Interviewer: The target is a bacterial DUF3303 domain-containing protein, with this sequence: MPHYHITFTHSLENCMGVPNPDKEAMELWKQIEPNASDNNVKIEFFKMNPTEHKIFMLLEAEDYLDIEKTIGQCKKTGVFSITPVIDWSVGSKLNEE

The starting minibinder is: SIPKVIRKFFSDELIEEYMKYAYLLGMHFDILDNQSKSLFLAFGGDLEKGVKTVLRGAIYVAEQNGMSKEFINRLNDLLENKAKDVVKFLESN

Computed backbone of the complex, before any changes:
């Protein structure tokens, strides 16, 4: 089953100097866990660094569409980078044929 | 900048529309352009399957954000009829 590593950096323009944008963003991000459950997405980790305004996730899903349904409107709150990843044990054996 | 898959398979008018929505769609085409080897491996050596799943995600996002019928039709054409052409393009670039 494919795994996707996600990095997110919060947009300073969406959060600084605007009344209540953090509350709206926070409500969107609170939906990640129920959205993952509803779409058969396993969250391997879900961690934040509040100093750098970064979030890191490792998600497992059969269909990339389910990743998009899990993220939902969180794309409006900052910049996402999504990278398909494999196990080290799989990747390290690619040249052993 | 304009993703290679977008530049190759989309008309100038649709490229212009893509640029308005790049903050929502850019990650799909970044995966195709820059992560195709990882996508290939993640799908057990079936890059076509990997391309199709990413395109389904792009279609969902395009529909949810009210992009033009022409843009969505082009994505569907790539998914249904041109996935192998996308694979060949990615393998040569």
């Amino acid at each position: 089953m494919p795994h996707y590593h996600i990095t997110f950096t919060h947009s300073l323009e969406n959060c600084m100097g605007v009344p209540n944008p953090d509350k709206e963003a926070m409500e969107l991000w609170k939906q990640i866990e129920p959205n993952a459950s509803d779409n058969n997405v396993k969250i391997e980790f879900f961690k934040m660094n509040p100093t750098e305004h970064k979030i890191f996730m490792l998600l497992e899903a059969e269909d990339y569409l389910d990743i998009e349904k899990t993220i939902g409107q969180c794309k409006k709150t900052g910049v996402f980078s999504i990278t398909p990843v494999i196990d080290w044990s799989v990747g390290s054996k690619l040249n052993e044929e | 900048s304009i993703p290679k898959v977008i530049r190759k398979f989309f008309s100038d008018e649709l490229i212009e529309e893509y640029m308005k929505y790049a903050y929502l769609l850019g990650m799909h085409f970044d995966i195709l352009d820059n992560q195709s080897k990882s996508l290939f491996l993640a799908f057990g050596g079936d890059l076509e399957k990997g391309v199709k799943t990413v395109l389904r995600g792009a279609i969902y996002v395009a529909e949810q954000n009210g992009m033009s019928k022409e843009f969505i039709n082009r994505l569907n054409d790539l998914l249904e009829n041109k996935a192998k052409d996308v694979v060949k393009f990615l393998e040569s670039n």

Every structure and outcome here is a model's prediction, with no lab measurement behind it.

The first candidate changes the binder's F to L at position 43 and V to H at position 61. How does it fare?

Designer: The pair is expected to hurt, so the starting design remains the incumbent, our best so far. Binder F43, in helix 2, rests against target P2, while V61, in helix 3, meets target E68. There is no reliable pose for the mutant, and neither mutation can be blamed alone.

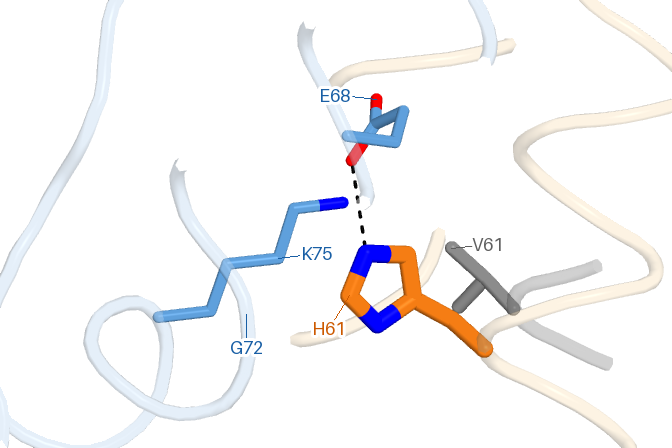
V to H at binder position 61, with the old side chain gray, the new one orange, and target E68, G72 and K75 blue. Only one of the repeated predictions is pictured each time, with dashes for its possible hydrogen bonds; some don't hold up in repeat predictions, and the text doesn't count them.

Interviewer: What about R to N at position 56?

Designer: That is predicted to destabilize the complex. In the incumbent, R56 reaches from helix 3 to form a salt bridge with target D63. Asparagine is shorter and neutral, so it presumably gives up that attraction, though its placement is uncertain.

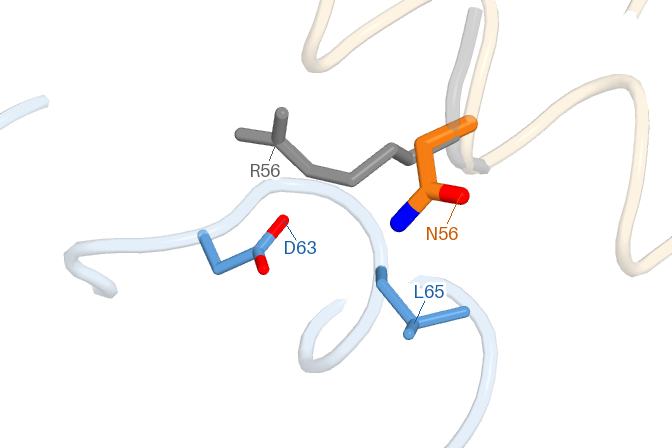
R to N at binder position 56, with target D63 and L65.

Interviewer: And L to W at position 41 with T to V at position 53?

Designer: Together they are predicted to be harmful. Binder L41, in helix 2, touches target I86 and L94. Binder T53, in helix 3, hydrogen bonds to target D63 and the backbone of Y64. Valine lacks threonine's hydroxyl and tryptophan may be too bulky, but both explanations are inferences without a trustworthy new structure.

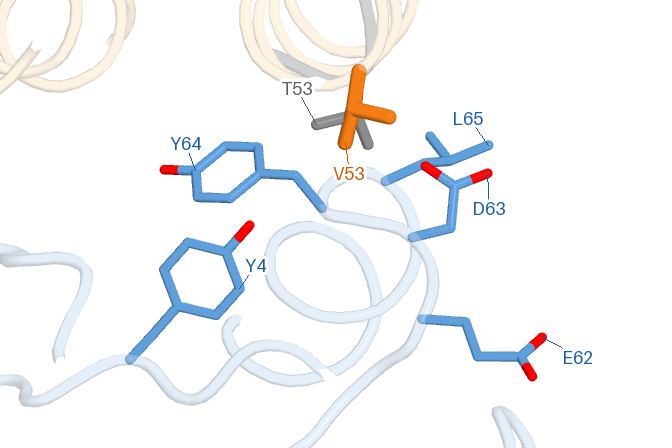
T to V at binder position 53, with target E62, D63 and Y64.

Interviewer: How does R to K at position 56 do alongside V to R at position 61?

Designer: This candidate is expected to hurt. Lysine keeps a positive charge near target D63, and arginine could in principle pair with target E68, which the valine touches. Neither pairing is modelled with confidence, so complementary charges alone seem insufficient.

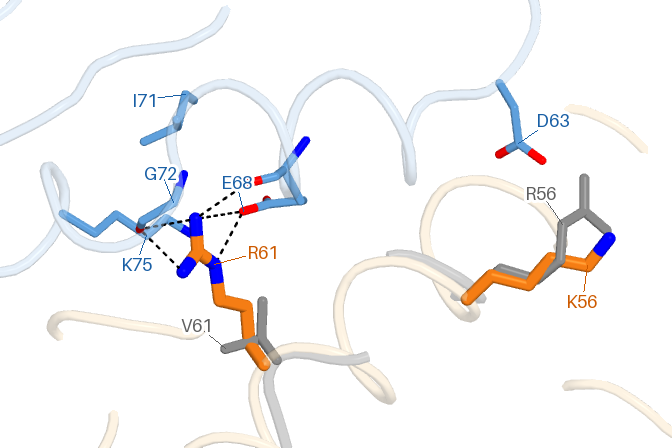
R to K at binder position 56 and V to R at position 61, with target D63, E68 and K75.

Interviewer: What happens with M to E at position 27?

Designer: It is predicted to be harmful. Binder M27, in helix 2, lies against target K75, F80 and I82. Glutamate's contacts are unresolved, but putting a charge beside two hydrophobic residues may cost more than any attraction to the lysine repays.

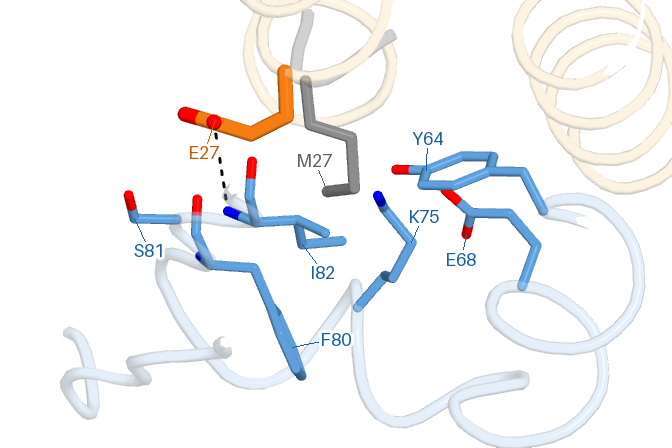
M to E at binder position 27, with target K75, F80 and I82.

Interviewer: And Y to K at position 60?

Designer: That is predicted to destabilize the complex severely. The incumbent's Y60, in helix 3, spreads across target L65, E68 and K69. A broad ring can cover leucine and the carbon stems of charged side chains. Lysine probably loses that coverage and may repel target K69, although there is no dependable pose to confirm it.

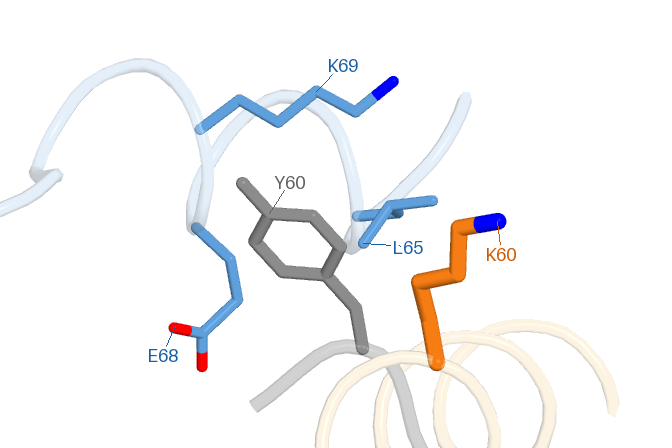
Y to K at binder position 60, with target L65, E68 and K69.

Interviewer: What about M to P at position 27 with I to L at position 31?

Designer: The combination is expected to hurt. Binder I31, a helical turn beyond M27, fits against target Y64, I82 and P84, so both mutations reshape the surface facing I82. The new arrangement is unclear, and this candidate cannot separate their effects.

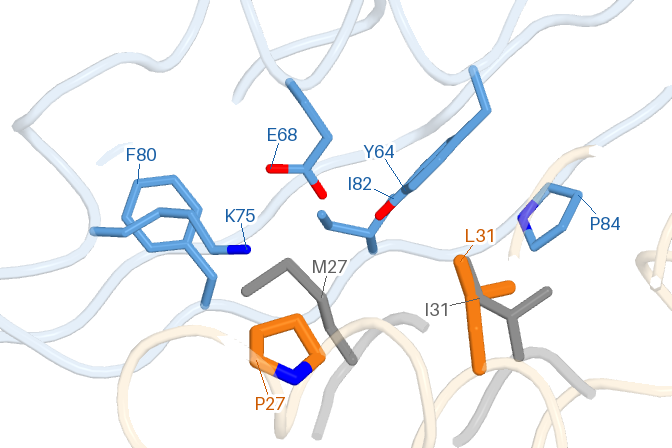
M to P at binder position 27 and I to L at position 31, with target Y64, F80, I82 and P84.

Interviewer: How about F to R at position 43?

Designer: The mutation is predicted to be harmful. Phenylalanine offers target P2 an aromatic face, a common partner for proline rings. Arginine cannot be placed reliably, and its flexible, charged side chain is plausibly a poorer match.

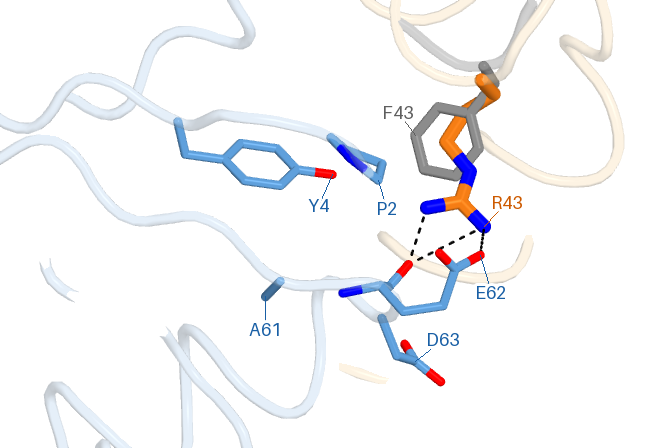
F to R at binder position 43, with target P2, Y4 and E62.

Interviewer: What does H to R at position 28 do?

Designer: It is predicted to destabilize the complex. Binder H28, in helix 2, touches target Y64 and hydrogen bonds to target E68. Arginine's charge would complement the glutamate, but it may be too long or too polar beside the tyrosine. Its actual contacts remain uncertain.

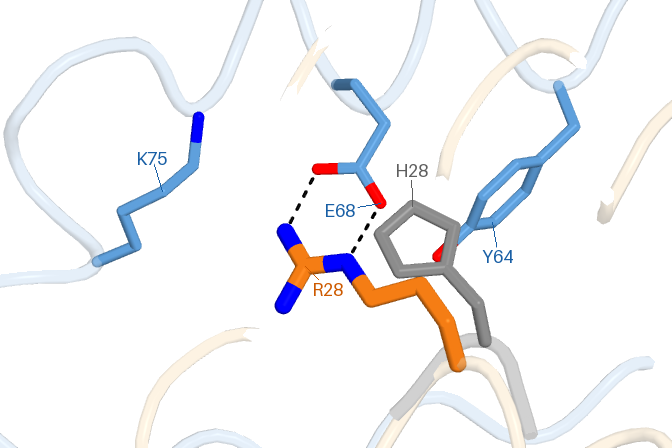
H to R at binder position 28, with target Y64, E68 and K75.

Interviewer: And R to E at position 56?

Designer: That is expected to hurt. It replaces the salt bridge partner of target D63 with another acid. Repulsion is a reasonable inference, though no clear bound arrangement emerges.

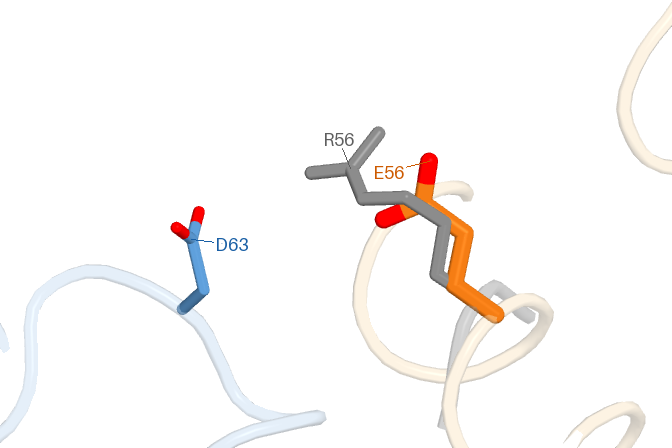
R to E at binder position 56, with target D63.

Interviewer: What about R to K at position 56 by itself?

Designer: Lysine is also predicted to be harmful, with no settled pose. Since asparagine, glutamate and lysine all fall short, the bridge to target D63 may depend on arginine's reach and forked hydrogen bonding group as well as its charge.

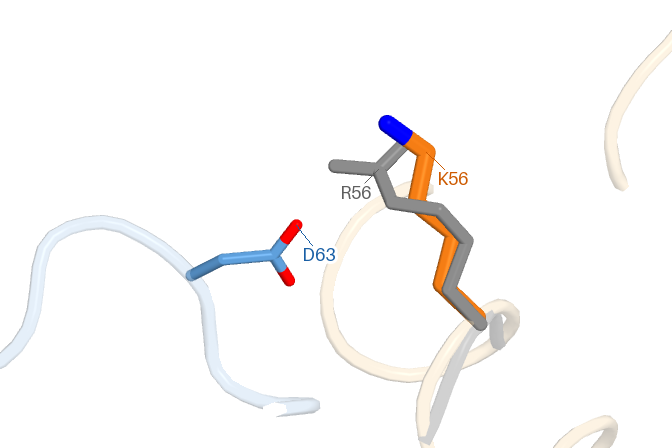
R to K at binder position 56, with target D63.

Interviewer: How does I to F at position 31 fare?

Designer: It is predicted to destabilize the complex. Isoleucine sits among target Y64, I82 and P84. Phenylalanine is hydrophobic too, so I suspect its larger, rigid shape, but the modelled complex is too uncertain to show crowding.

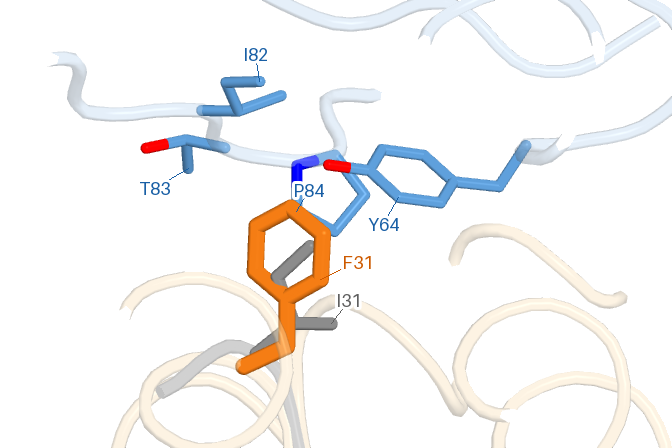
I to F at binder position 31, with target Y64, I82 and P84.

Interviewer: And L to R at position 41?

Designer: This one is expected to hurt. Leucine meets a nonpolar patch formed by target I86 and L94. Where arginine would go is unclear, but those side chains offer nothing to balance its charge, which may explain the result.

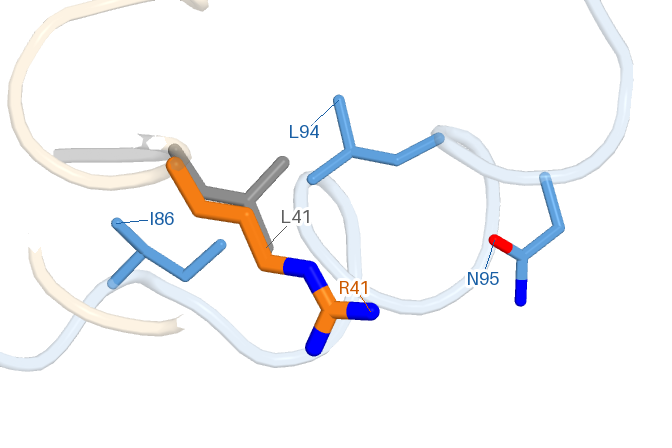
L to R at binder position 41, with target I86, L94 and N95.

Interviewer: What comes of I to Y at position 31 with Q to E at position 35?

Designer: The pair is predicted to be harmful. Both original residues face target P84 from helix 2. Tyrosine may fit poorly, as suspected for phenylalanine, while glutamate adds a negative charge. Neither is placed with confidence, and their separate effects are unknown.

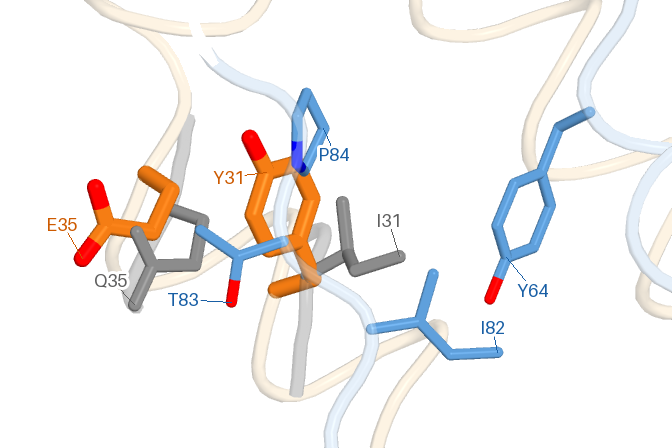
I to Y at binder position 31 and Q to E at position 35, with target Y64, I82, T83 and P84.

Interviewer: What about M to L at position 27 with H to Y at position 28?

Designer: Together they are predicted to destabilize the complex. Leucine introduces a branch where methionine meets target K75, F80 and I82, and tyrosine enlarges the ring beside target Y64 and E68. Either could disturb the fit, but there are no reliable new contacts to explain the outcome.

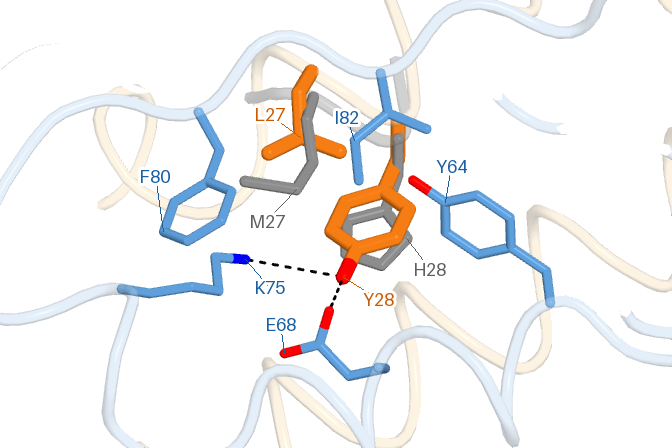
M to L at binder position 27 and H to Y at position 28, with target Y64, E68, K75 and F80.

Interviewer: And L to V at position 39 with A to L at position 42?

Designer: These helix 2 mutations are jointly expected to hurt. Binder L39 leans on target P84, while binder A42 only grazes target P2, P84, V85 and I86. Valine might leave a gap, or leucine might overfill a small space. The uncertain pose leaves both possibilities open.

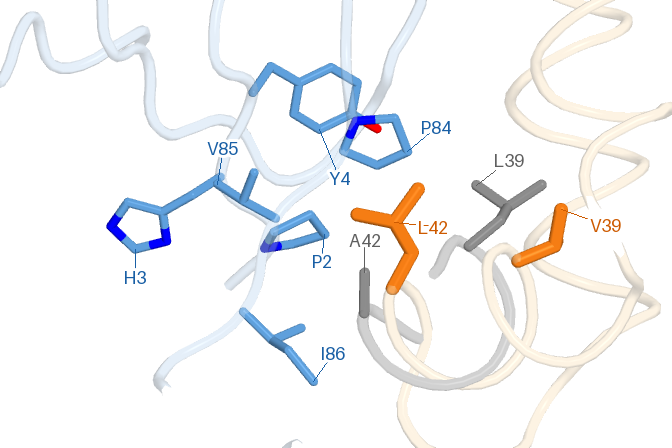
L to V at binder position 39 and A to L at position 42, with target P2, P84, V85 and I86.

Interviewer: How about H to I at position 28?

Designer: It is expected to help greatly, and this candidate becomes the incumbent. Histidine's hydrogen bond to target E68 disappears, and isoleucine nestles against both Y64 and E68. The site seems to prefer a compact hydrophobic group against the tyrosine ring and the glutamate's carbon stem. That would also fit the poorer results with arginine and with the pair containing tyrosine.

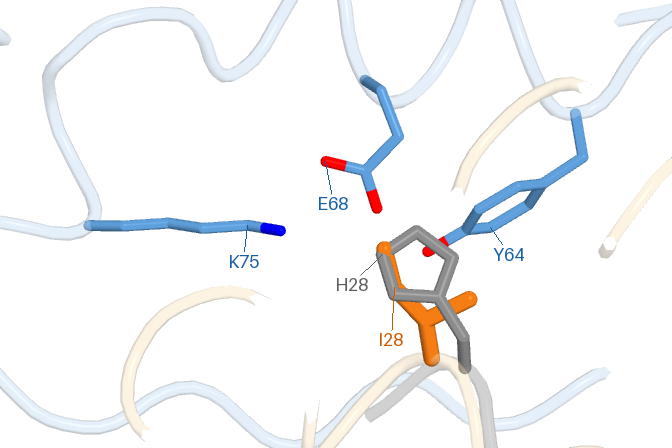
H to I at binder position 28, with target Y64, E68 and K75.

Interviewer: With I28 in place, what does Q to K at position 35 do?

Designer: It is predicted to stabilize the complex further, so it is carried forward too. Glutamine contacts only target P84. Lysine keeps that contact, lies along target I82 and T83, and hydrogen bonds to S81, T83 and the backbone of I82. Its long stem and terminal donor group appear to suit the oxygen atoms along this target strand, even without an acidic partner.

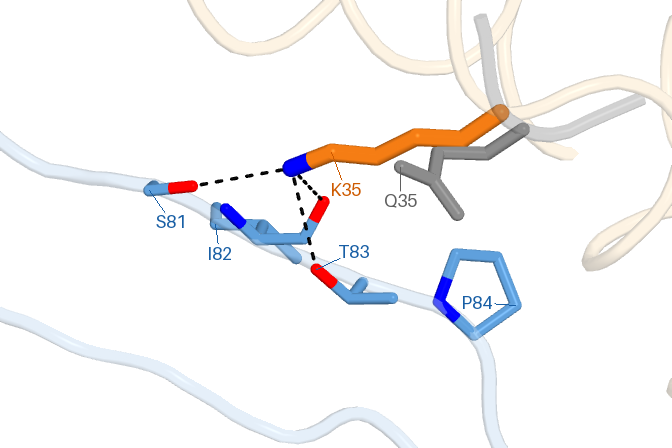
Q to K at binder position 35, with target S81, I82, T83 and P84.

Interviewer: And M to P at position 27 with T to S at position 53?

Designer: The pair is predicted to be helpful, and both join the incumbent. Proline still touches target F80 but gives up methionine's contacts with K75 and I82. Serine keeps the hydrogen bonds to target D63 and the Y64 backbone, while losing threonine's close fit against Y64. Binder K35 also stops resting against target I82, though it still bonds to that backbone.

These losses don't explain the gain, and neither mutation can take sole credit. Proline often strains helices, and it also appears in the unfavorable candidate with L31, so its effect may depend on the surrounding sequence.

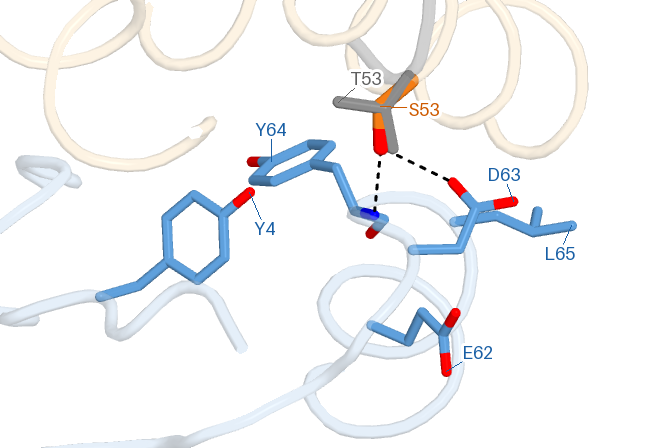
T to S at binder position 53, with target E62, D63 and Y64.

Interviewer: Which design is best overall?

Designer: The one carrying P27, I28, K35 and S53. It is predicted to be far better than the start, with a confidently modelled interface. Its sequence is: SIPKVIRKFFSDELIEEYMKYAYLLGPIFDILDNKSKSLFLAFGGDLEKGVKSVLRGAIYVAEQNGMSKEFINRLNDLLENKAKDVVKFLESN

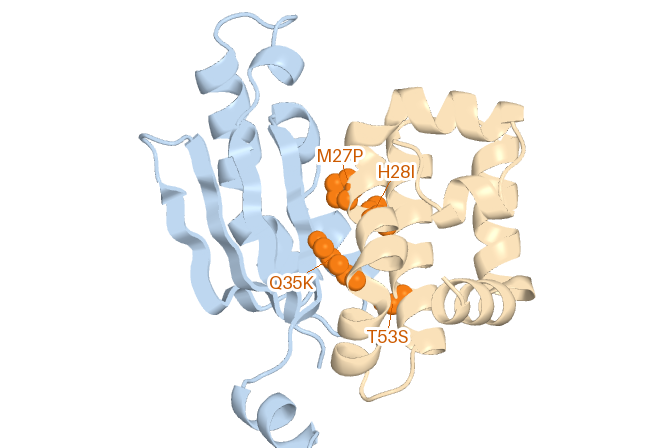
The whole final complex, with the target pale blue, the binder pale orange and the side chains that differ from the start as orange spheres.

Interviewer: What does this target want from a binder?

Designer: The predictions favor a mostly hydrophobic face on binder helix 2. Isoleucine at position 28, against target Y64 and E68, brings the largest gain, and isoleucine at 31 extends that surface to target I82 and P84. Binder S38 and L39 also meet target P84, L41 covers target I86 and L94, and F43 faces target P2. Lysine at 35 adds hydrogen bonds along the target strand. Nearby, binder Y23 and L24 contact target K76 and K75 respectively, though no candidate varies them.

On helix 3, they favor tyrosine at 60 across target L65, E68 and K69, and arginine at 56 for target D63. The best design also keeps a small hydroxyl side chain at 53 and valine at 61, but those positions change only in pairs, so the evidence is weaker.

They disfavor lysine at binder position 60 most of all, along with glutamate at 27, arginine at 28, 41 or 43, an aromatic ring at 31, and even the conservative lysine at 56. Those comparisons all come from the starting design, so they may shift in another sequence.